# Side-chain swaps in a nanobody against a YdhG-like protein

The target was a YdhG-like domain-containing protein from unclassified Bacteroides.

Target sequence: MNDDPKVIEYINAAQSHQKEIMLTIRKMIFELVPDVGEAIKWGTPVYSRIKNICYMAAFKKHVTFAFYNGQMLKDPDGILEGTGKMMKHIKFKKIEDVDQEQIKKWILEGFYV

Starting nanobody, numbered sequentially along the chain: EVQLVESGGGLVQPGGSLRLSCAASGFTLEDYHMSWVRQAPGKGLEWVSYISDTSYIINYADSVKGRFTISRDNSKNTLYLQMNSLRAEDTASYYCARIDEDTGVPSVWGQGTLVTVSS

Here is the predicted structure of the unmutated complex.
Amino acid sequence: MNDDPKVIEYINAAQSHQKEIMLTIRKMIFELVPDVGEAIKWGTPVYSRIKNICYMAAFKKHVTFAFYNGQMLKDPDGILEGTGKMMKHIKFKKIEDVDQEQIKKWILEGFYV
Amino acid sequence: EVQLVESGGGLVQPGGSLRLSCAASGFTLEDYHMSWVRQAPGKGLEWVSYISDTSYIINYADSVKGRFTISRDNSKNTLYLQMNSLRAEDTASYYCARIDEDTGVPSVWGQGTLVTVSS
């Protein structure tokens, strides 16, 4: 596991519901992408292979999970948000908002497709 | 109109200290994650420090950890960077930035304040 202690510090400093969401996302990433790079970049956890693929950030009311090249992800139901160029994100207010089946598909698409 | 205005830069000797200020207008600074970013002459942008909207999450680049302290005063709507034990390699224009809560990246920038560390 190629974990970064600074990311652990970030997650542990978050509020408990945000921490639970971030730990769940992190677990999915490491399970699906065992050779993933993990670092703090621009103040938040960033996950990479060759280039930056996704990141997450804890805010007062939600956790943002974002894909740098998110426009290329399969999203027929329009769940991903973002009016910009390539980046797409999703916001989670509570752990029940994390649809693990869908999130795992996007993680695989972002890192391997 | 949303604005960030940095101040407090100047010429300082190695080992010296400066306190940078970033006055925010047009929004409530308390509601946003904020960062300090610097650009040395002829170099790219280097992230320096980050403070979350709750102030529970504070982190620093390795190059400044232990020497710089980010803080804010919500009653004055102002972000600060206390810089101690300054070194020549800290010479840069320093920018404060408001982090977009949807994307998690900087979207509003100040014009910067120059810090020169020279003997």

All structures and outcomes described here were computed by a model, and none was measured in an experiment.

## Step 1: S35R

Ser35, in the nanobody's CDR1 loop, had no consistent contact with the target. Swapping it for arginine made the design less likely to bind, by the model, so the starting design remained the parent sequence, the best so far and the basis for the next swap. The variant could not be placed confidently on the target, perhaps because a long, charged side chain lacked room here.

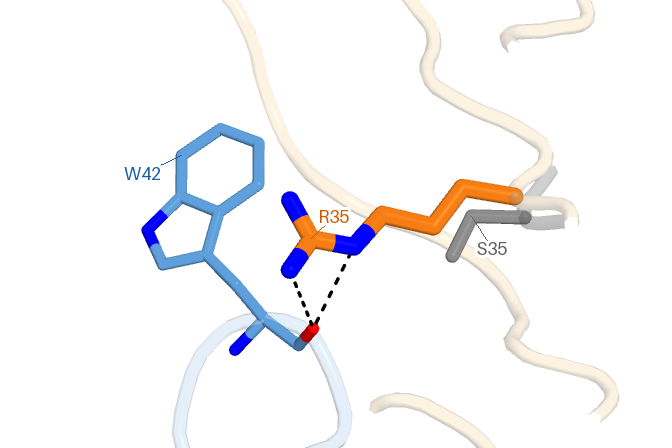
S35R near target Trp42, with the old side chain in gray, the new one in orange and the target in blue. Here and below, any dashes link polar atoms that lie close in one sampled model; the description keeps to bonds found in a majority of the models.

## Step 2: Y50D

Aspartate replaced Tyr50, a CDR2 residue that rested against target Gly43 and Thr44. The model judged binding far less likely and found no reliable arrangement for the pair. A short, charged group was probably a poor substitute for a broad ring covering this surface.

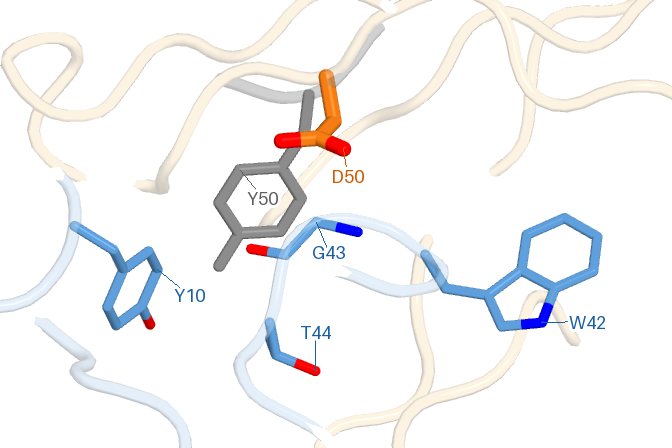
Y50D with target Tyr10, Trp42, Gly43 and Thr44.

## Step 3: D53Q

Asp53 in CDR2 leaned on target Lys60 and hydrogen-bonded to its backbone. With glutamine there, the nanobody was far less likely to bind in the prediction, and its placement became uncertain. Glutamine is both longer and uncharged, and either difference could have upset the fit beside the lysine.

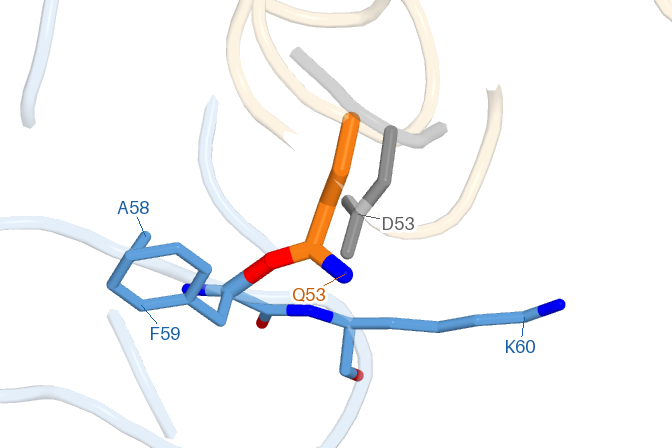
D53Q beside target Ala58, Phe59 and Lys60.

## Step 4: S35G

Ser35 of CDR1, which lacked a steady partner on the target, was next changed to glycine. Predicted binding became less likely, and no trustworthy complex emerged. Contacts did not explain the loss, but since both a larger and a smaller residue fared worse, serine may have supported the nanobody's own structure.

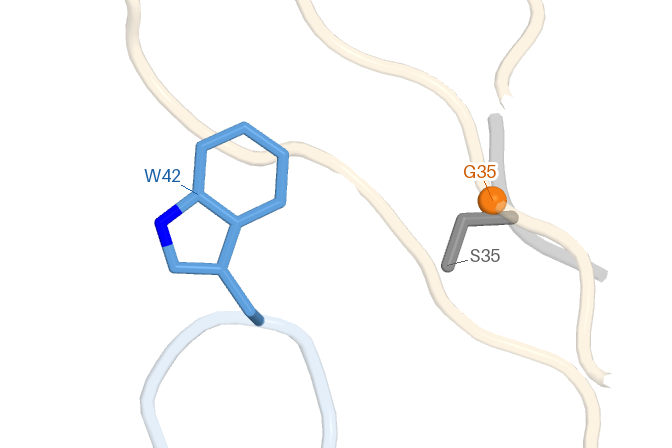
S35G near target Trp42.

## Step 5: N59A

This swap put alanine in place of CDR2's Asn59, which lay against target Gly43 and hydrogen-bonded to its backbone. By the model, the result was much less likely to bind. Its contacts could not be read with confidence, but alanine's methyl group cannot form that hydrogen bond, a plausible cause of the drop.

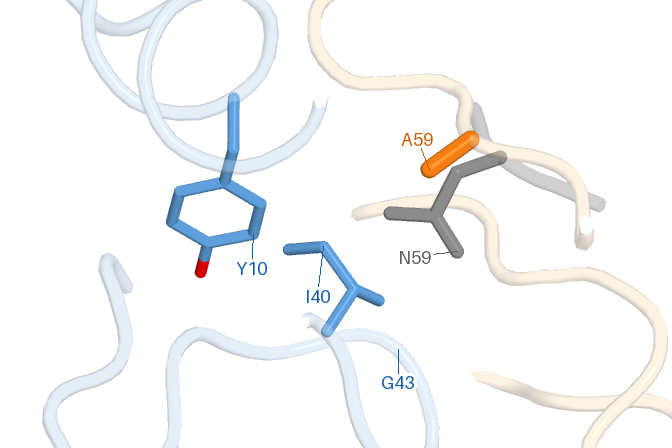
N59A with target Tyr10, Ile40 and Gly43.

## Step 6: D53F

Nanobody Asp53, the partner of the target's Lys60 backbone, was exchanged for phenylalanine. The computed likelihood of binding fell steeply, leaving no convincing docked structure. The ring offered no equivalent hydrogen bond and may also have crowded the site.

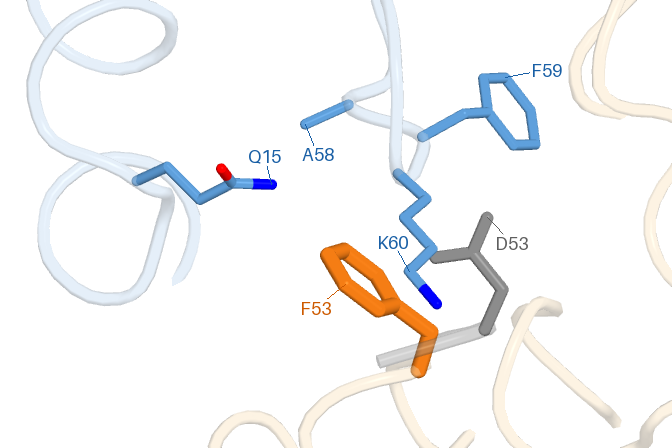
D53F among target Gln15, Ala58, Phe59 and Lys60.

## Step 7: D53E

Glutamate then replaced the same Asp53 beside target Lys60, adding a methylene to the acidic side chain. The model rated this design less likely to bind, and its geometry was unsettled. The loss was milder than with glutamine or phenylalanine, suggesting that negative charge helped and that aspartate's shorter reach mattered too.

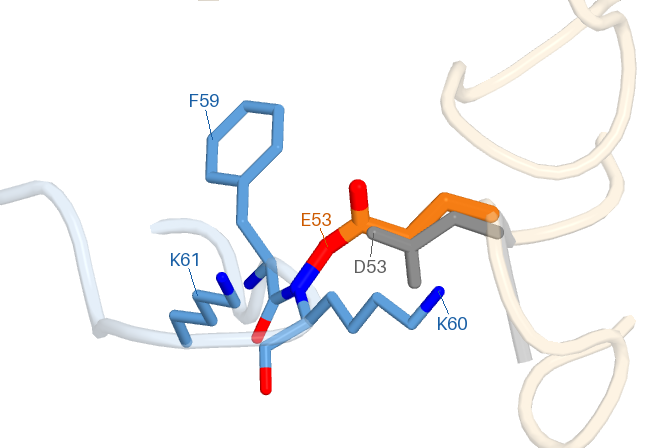
D53E beside target Phe59, Lys60 and Lys61.

## Step 8: I57V

Ile57 in CDR2, which nestled against Tyr10 and Ala13 on a target helix, was shortened to valine. Binding was far less likely according to the model, which could not settle on an orientation. This hydrophobic patch may have needed isoleucine's full length. The parent sequence was still the starting design.

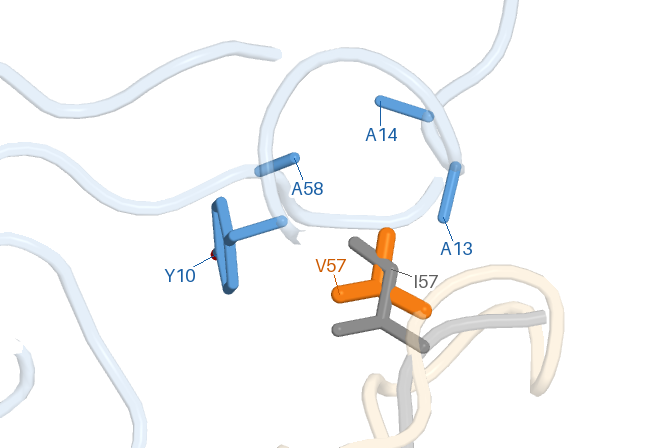
I57V with target Tyr10, Ala13, Ala14 and Ala58.

## Step 9: E101T

Glu101 in CDR3 touched target Phe59, while its backbone hydrogen-bonded to target His62 and Thr64. Threonine in its place made the nanobody more likely to bind, by the model, and E101T entered the parent sequence.

Thr101 kept the Phe59 contact and the His62 bond, but not the bond to Thr64. Nearby, nanobody Val105 came to rest on target Tyr55, and the backbone of nanobody Asp102 lost its bond to target His89. A compact, neutral residue may have suited the aromatic Phe59 well enough to outweigh the lost hydrogen bonds.

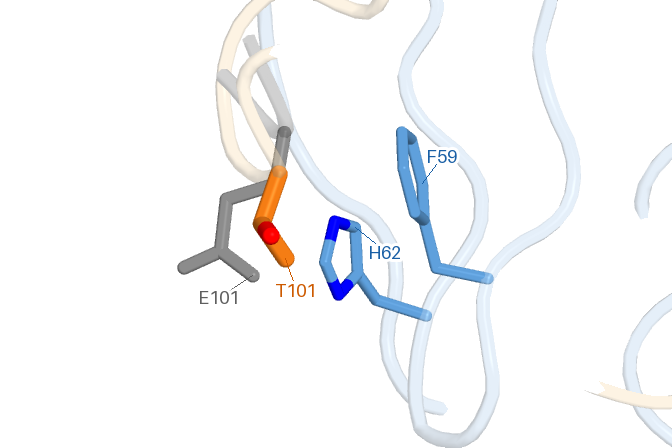
E101T beside target Phe59 and His62.

## Step 10: D100I

Isoleucine was substituted for Asp100, a CDR3 residue that only grazed target Phe59. Compared with the new parent sequence, the variant was predicted to be far less likely to bind, and it had no dependable position on the target. So faint a contact hardly explained this; aspartate may instead have helped shape the loop.

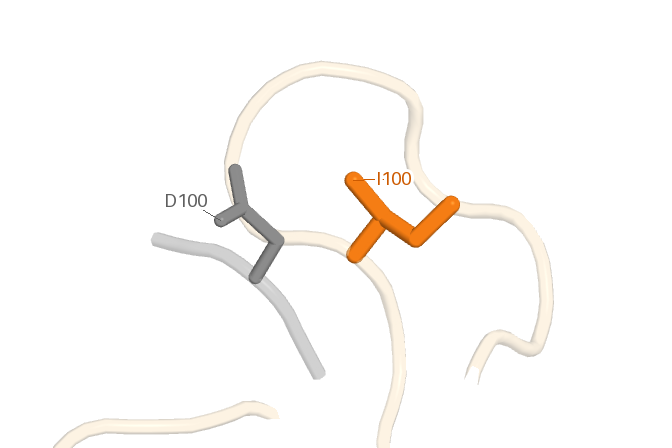
D100I, with no target residue close enough to be drawn.

## Step 11: G104A

Gly104 in CDR3, at the very edge of contact with target Tyr55, Ala57 and Phe59, became alanine. The model found binding more likely, and the swap was carried forward with E101T. Ala104 sat against Phe59, although nanobody Val105 lost its contact with target Tyr55. The added methyl probably filled a small gap, and may also have stiffened the loop.

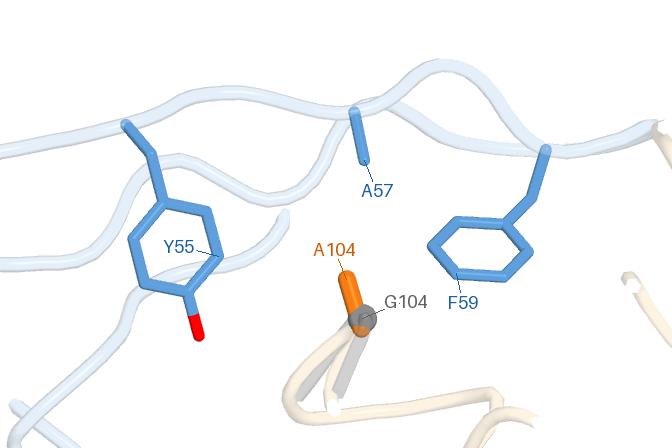
G104A with target Tyr55, Ala57 and Phe59.

## Step 12: H33N

His33 in CDR1 hydrogen-bonded to the backbone of target Ala58 and pressed on target Phe59. With asparagine there, the design was far more likely to bind, by the model. H33N joined E101T and G104A in the parent sequence.

Asn33 preserved both interactions, and the new contacts appeared in CDR2. Nanobody Tyr50 now touched and hydrogen-bonded to target Tyr10, while nanobody Tyr56 met target Gln15. The smaller residue may have done histidine's job while letting the neighboring loop settle closer.

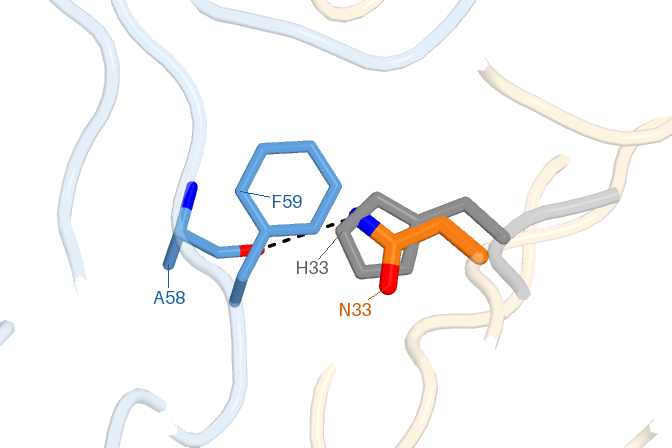
H33N beside target Ala58 and Phe59.

## Step 13: A104Y

Ala104 of CDR3, by now in contact with target Phe59 and Thr64, was changed to tyrosine. Modelled binding became much less likely, with no clear fit between the proteins, so alanine stayed. Taken with the glycine result, this suggested a space that held a methyl group but not a large ring.

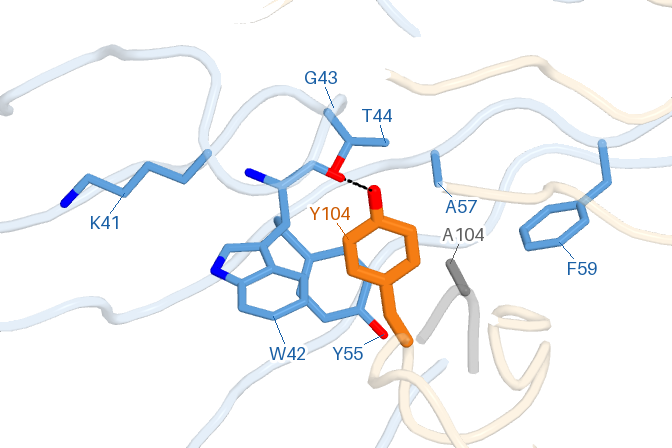
A104Y among target residues including Trp42, Thr44, Tyr55, Ala57 and Phe59.

## Step 14: T103Y

Tyrosine replaced Thr103 in CDR3, whose backbone hydrogen-bonded to target Tyr55. The model considered the variant about as likely to bind as the parent sequence, which was left unchanged.

Tyr103 kept that bond, lay against target Gly82, Met87 and His89, and hydrogen-bonded to the backbone of target Thr83 and Gly84. These extra contacts brought no clear benefit, possibly because holding the ring in place and stripping water from polar groups offset them.

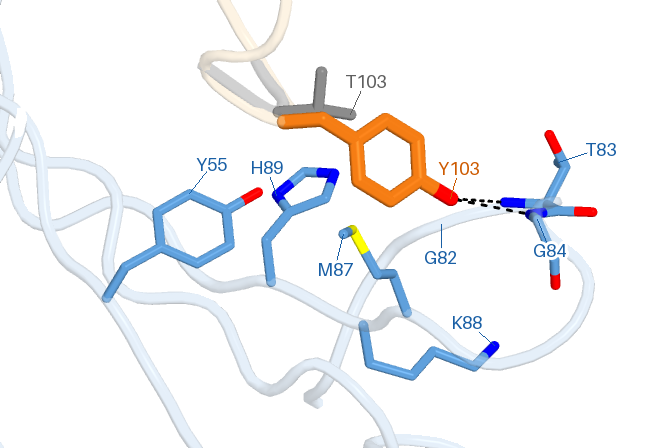
T103Y with target residues including Tyr55, Gly82, Thr83, Gly84, Met87 and His89.

## Step 15: D100F

Asp100 in CDR3, still just brushing target Phe59, was swapped for phenylalanine. The prediction made this design far less likely to bind, and aspartate was retained.

Phe100 scarcely reached Phe59 either. Nanobody Asp31 gained a salt bridge to target Lys60, but the nanobody's Asp102 and Ala104 slipped away from target His89 and Thr64, respectively. Together with the isoleucine result, this suggested that hydrophobic residues at position 100 disturbed CDR3.

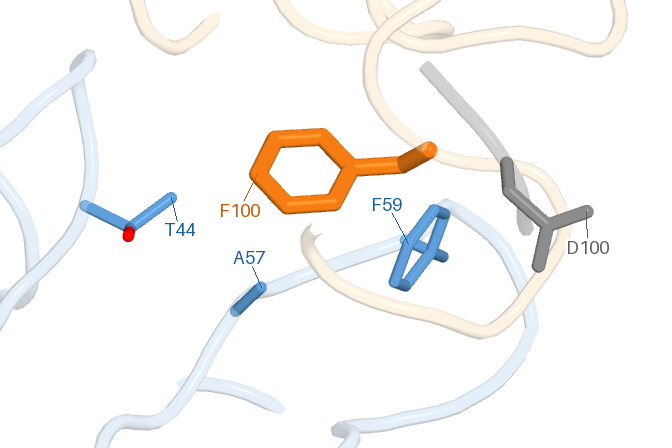
D100F with target Thr44, Ala57 and Phe59.

## Step 16: Y56D

Tyr56 in CDR2, which rested on target Gln15, became aspartate. By the model, binding was about as likely as before, and the parent sequence kept tyrosine.

Asp56 only skimmed target Ala13 and Gln15. Nanobody Asp31 formed a salt bridge with target Lys60, while nanobody Ala104 lost touch with target Thr64. Either these changes balanced out or the ring had contributed little.

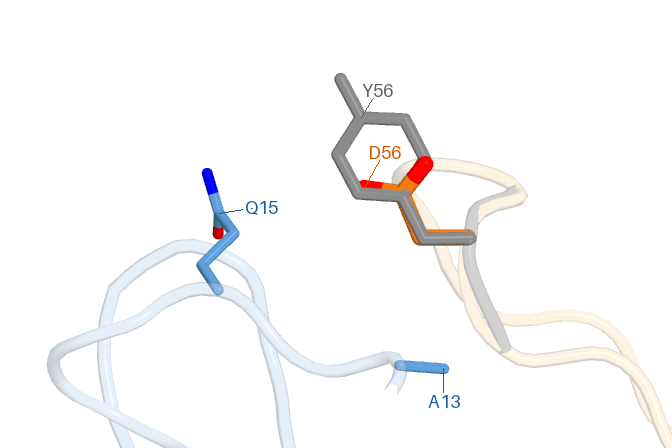
Y56D near target Ala13 and Gln15.

## The resulting design: H33N, E101T and G104A

The best design carried H33N, E101T and G104A. The model placed it confidently on the target and rated it far more likely to bind than the starting nanobody.

Final sequence: EVQLVESGGGLVQPGGSLRLSCAASGFTLEDYNMSWVRQAPGKGLEWVSYISDTSYIINYADSVKGRFTISRDNSKNTLYLQMNSLRAEDTASYYCARIDTDTAVPSVWGQGTLVTVSS

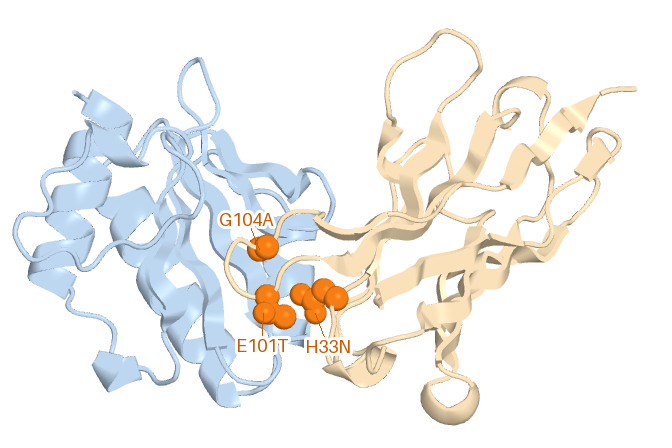
The whole final complex, with the target in pale blue, the nanobody in pale orange and the side chains that differ from the start as orange spheres.

## What this target wanted from a binder

Around target Phe59, the predictions favored compact, neutral nanobody side chains: Asn33, which also bonded to the target's Ala58 backbone, along with Thr101 and Ala104. Position 104 appeared sensitive to size, as alanine outperformed both glycine and tyrosine.

In CDR2, they favored an aromatic Tyr50 against target Tyr10, Gly43 and Thr44, and a hydrophobic Ile57 against target Tyr10, Ala13 and Ala14. They also favored the short, polar Asp53 and Asn59, which hydrogen-bonded to the target backbone at Lys60 and Gly43, respectively.

The modelled interface also included nanobody Val37, Leu45, Trp47, Pro106 and Trp109 around target Trp42, plus salt bridges from nanobody Asp62 to target Lys6 and from nanobody Asp102 to target Lys91. No swap tested these positions.

The predictions argued against arginine or glycine at nanobody position 35 and isoleucine or phenylalanine at 100, even though the original residues had little contact with the target. Even the conservative D53E and I57V were disfavored. Positions 56 and 103 tolerated the swaps tried, but the added contacts of Tyr103 did not make predicted binding more likely.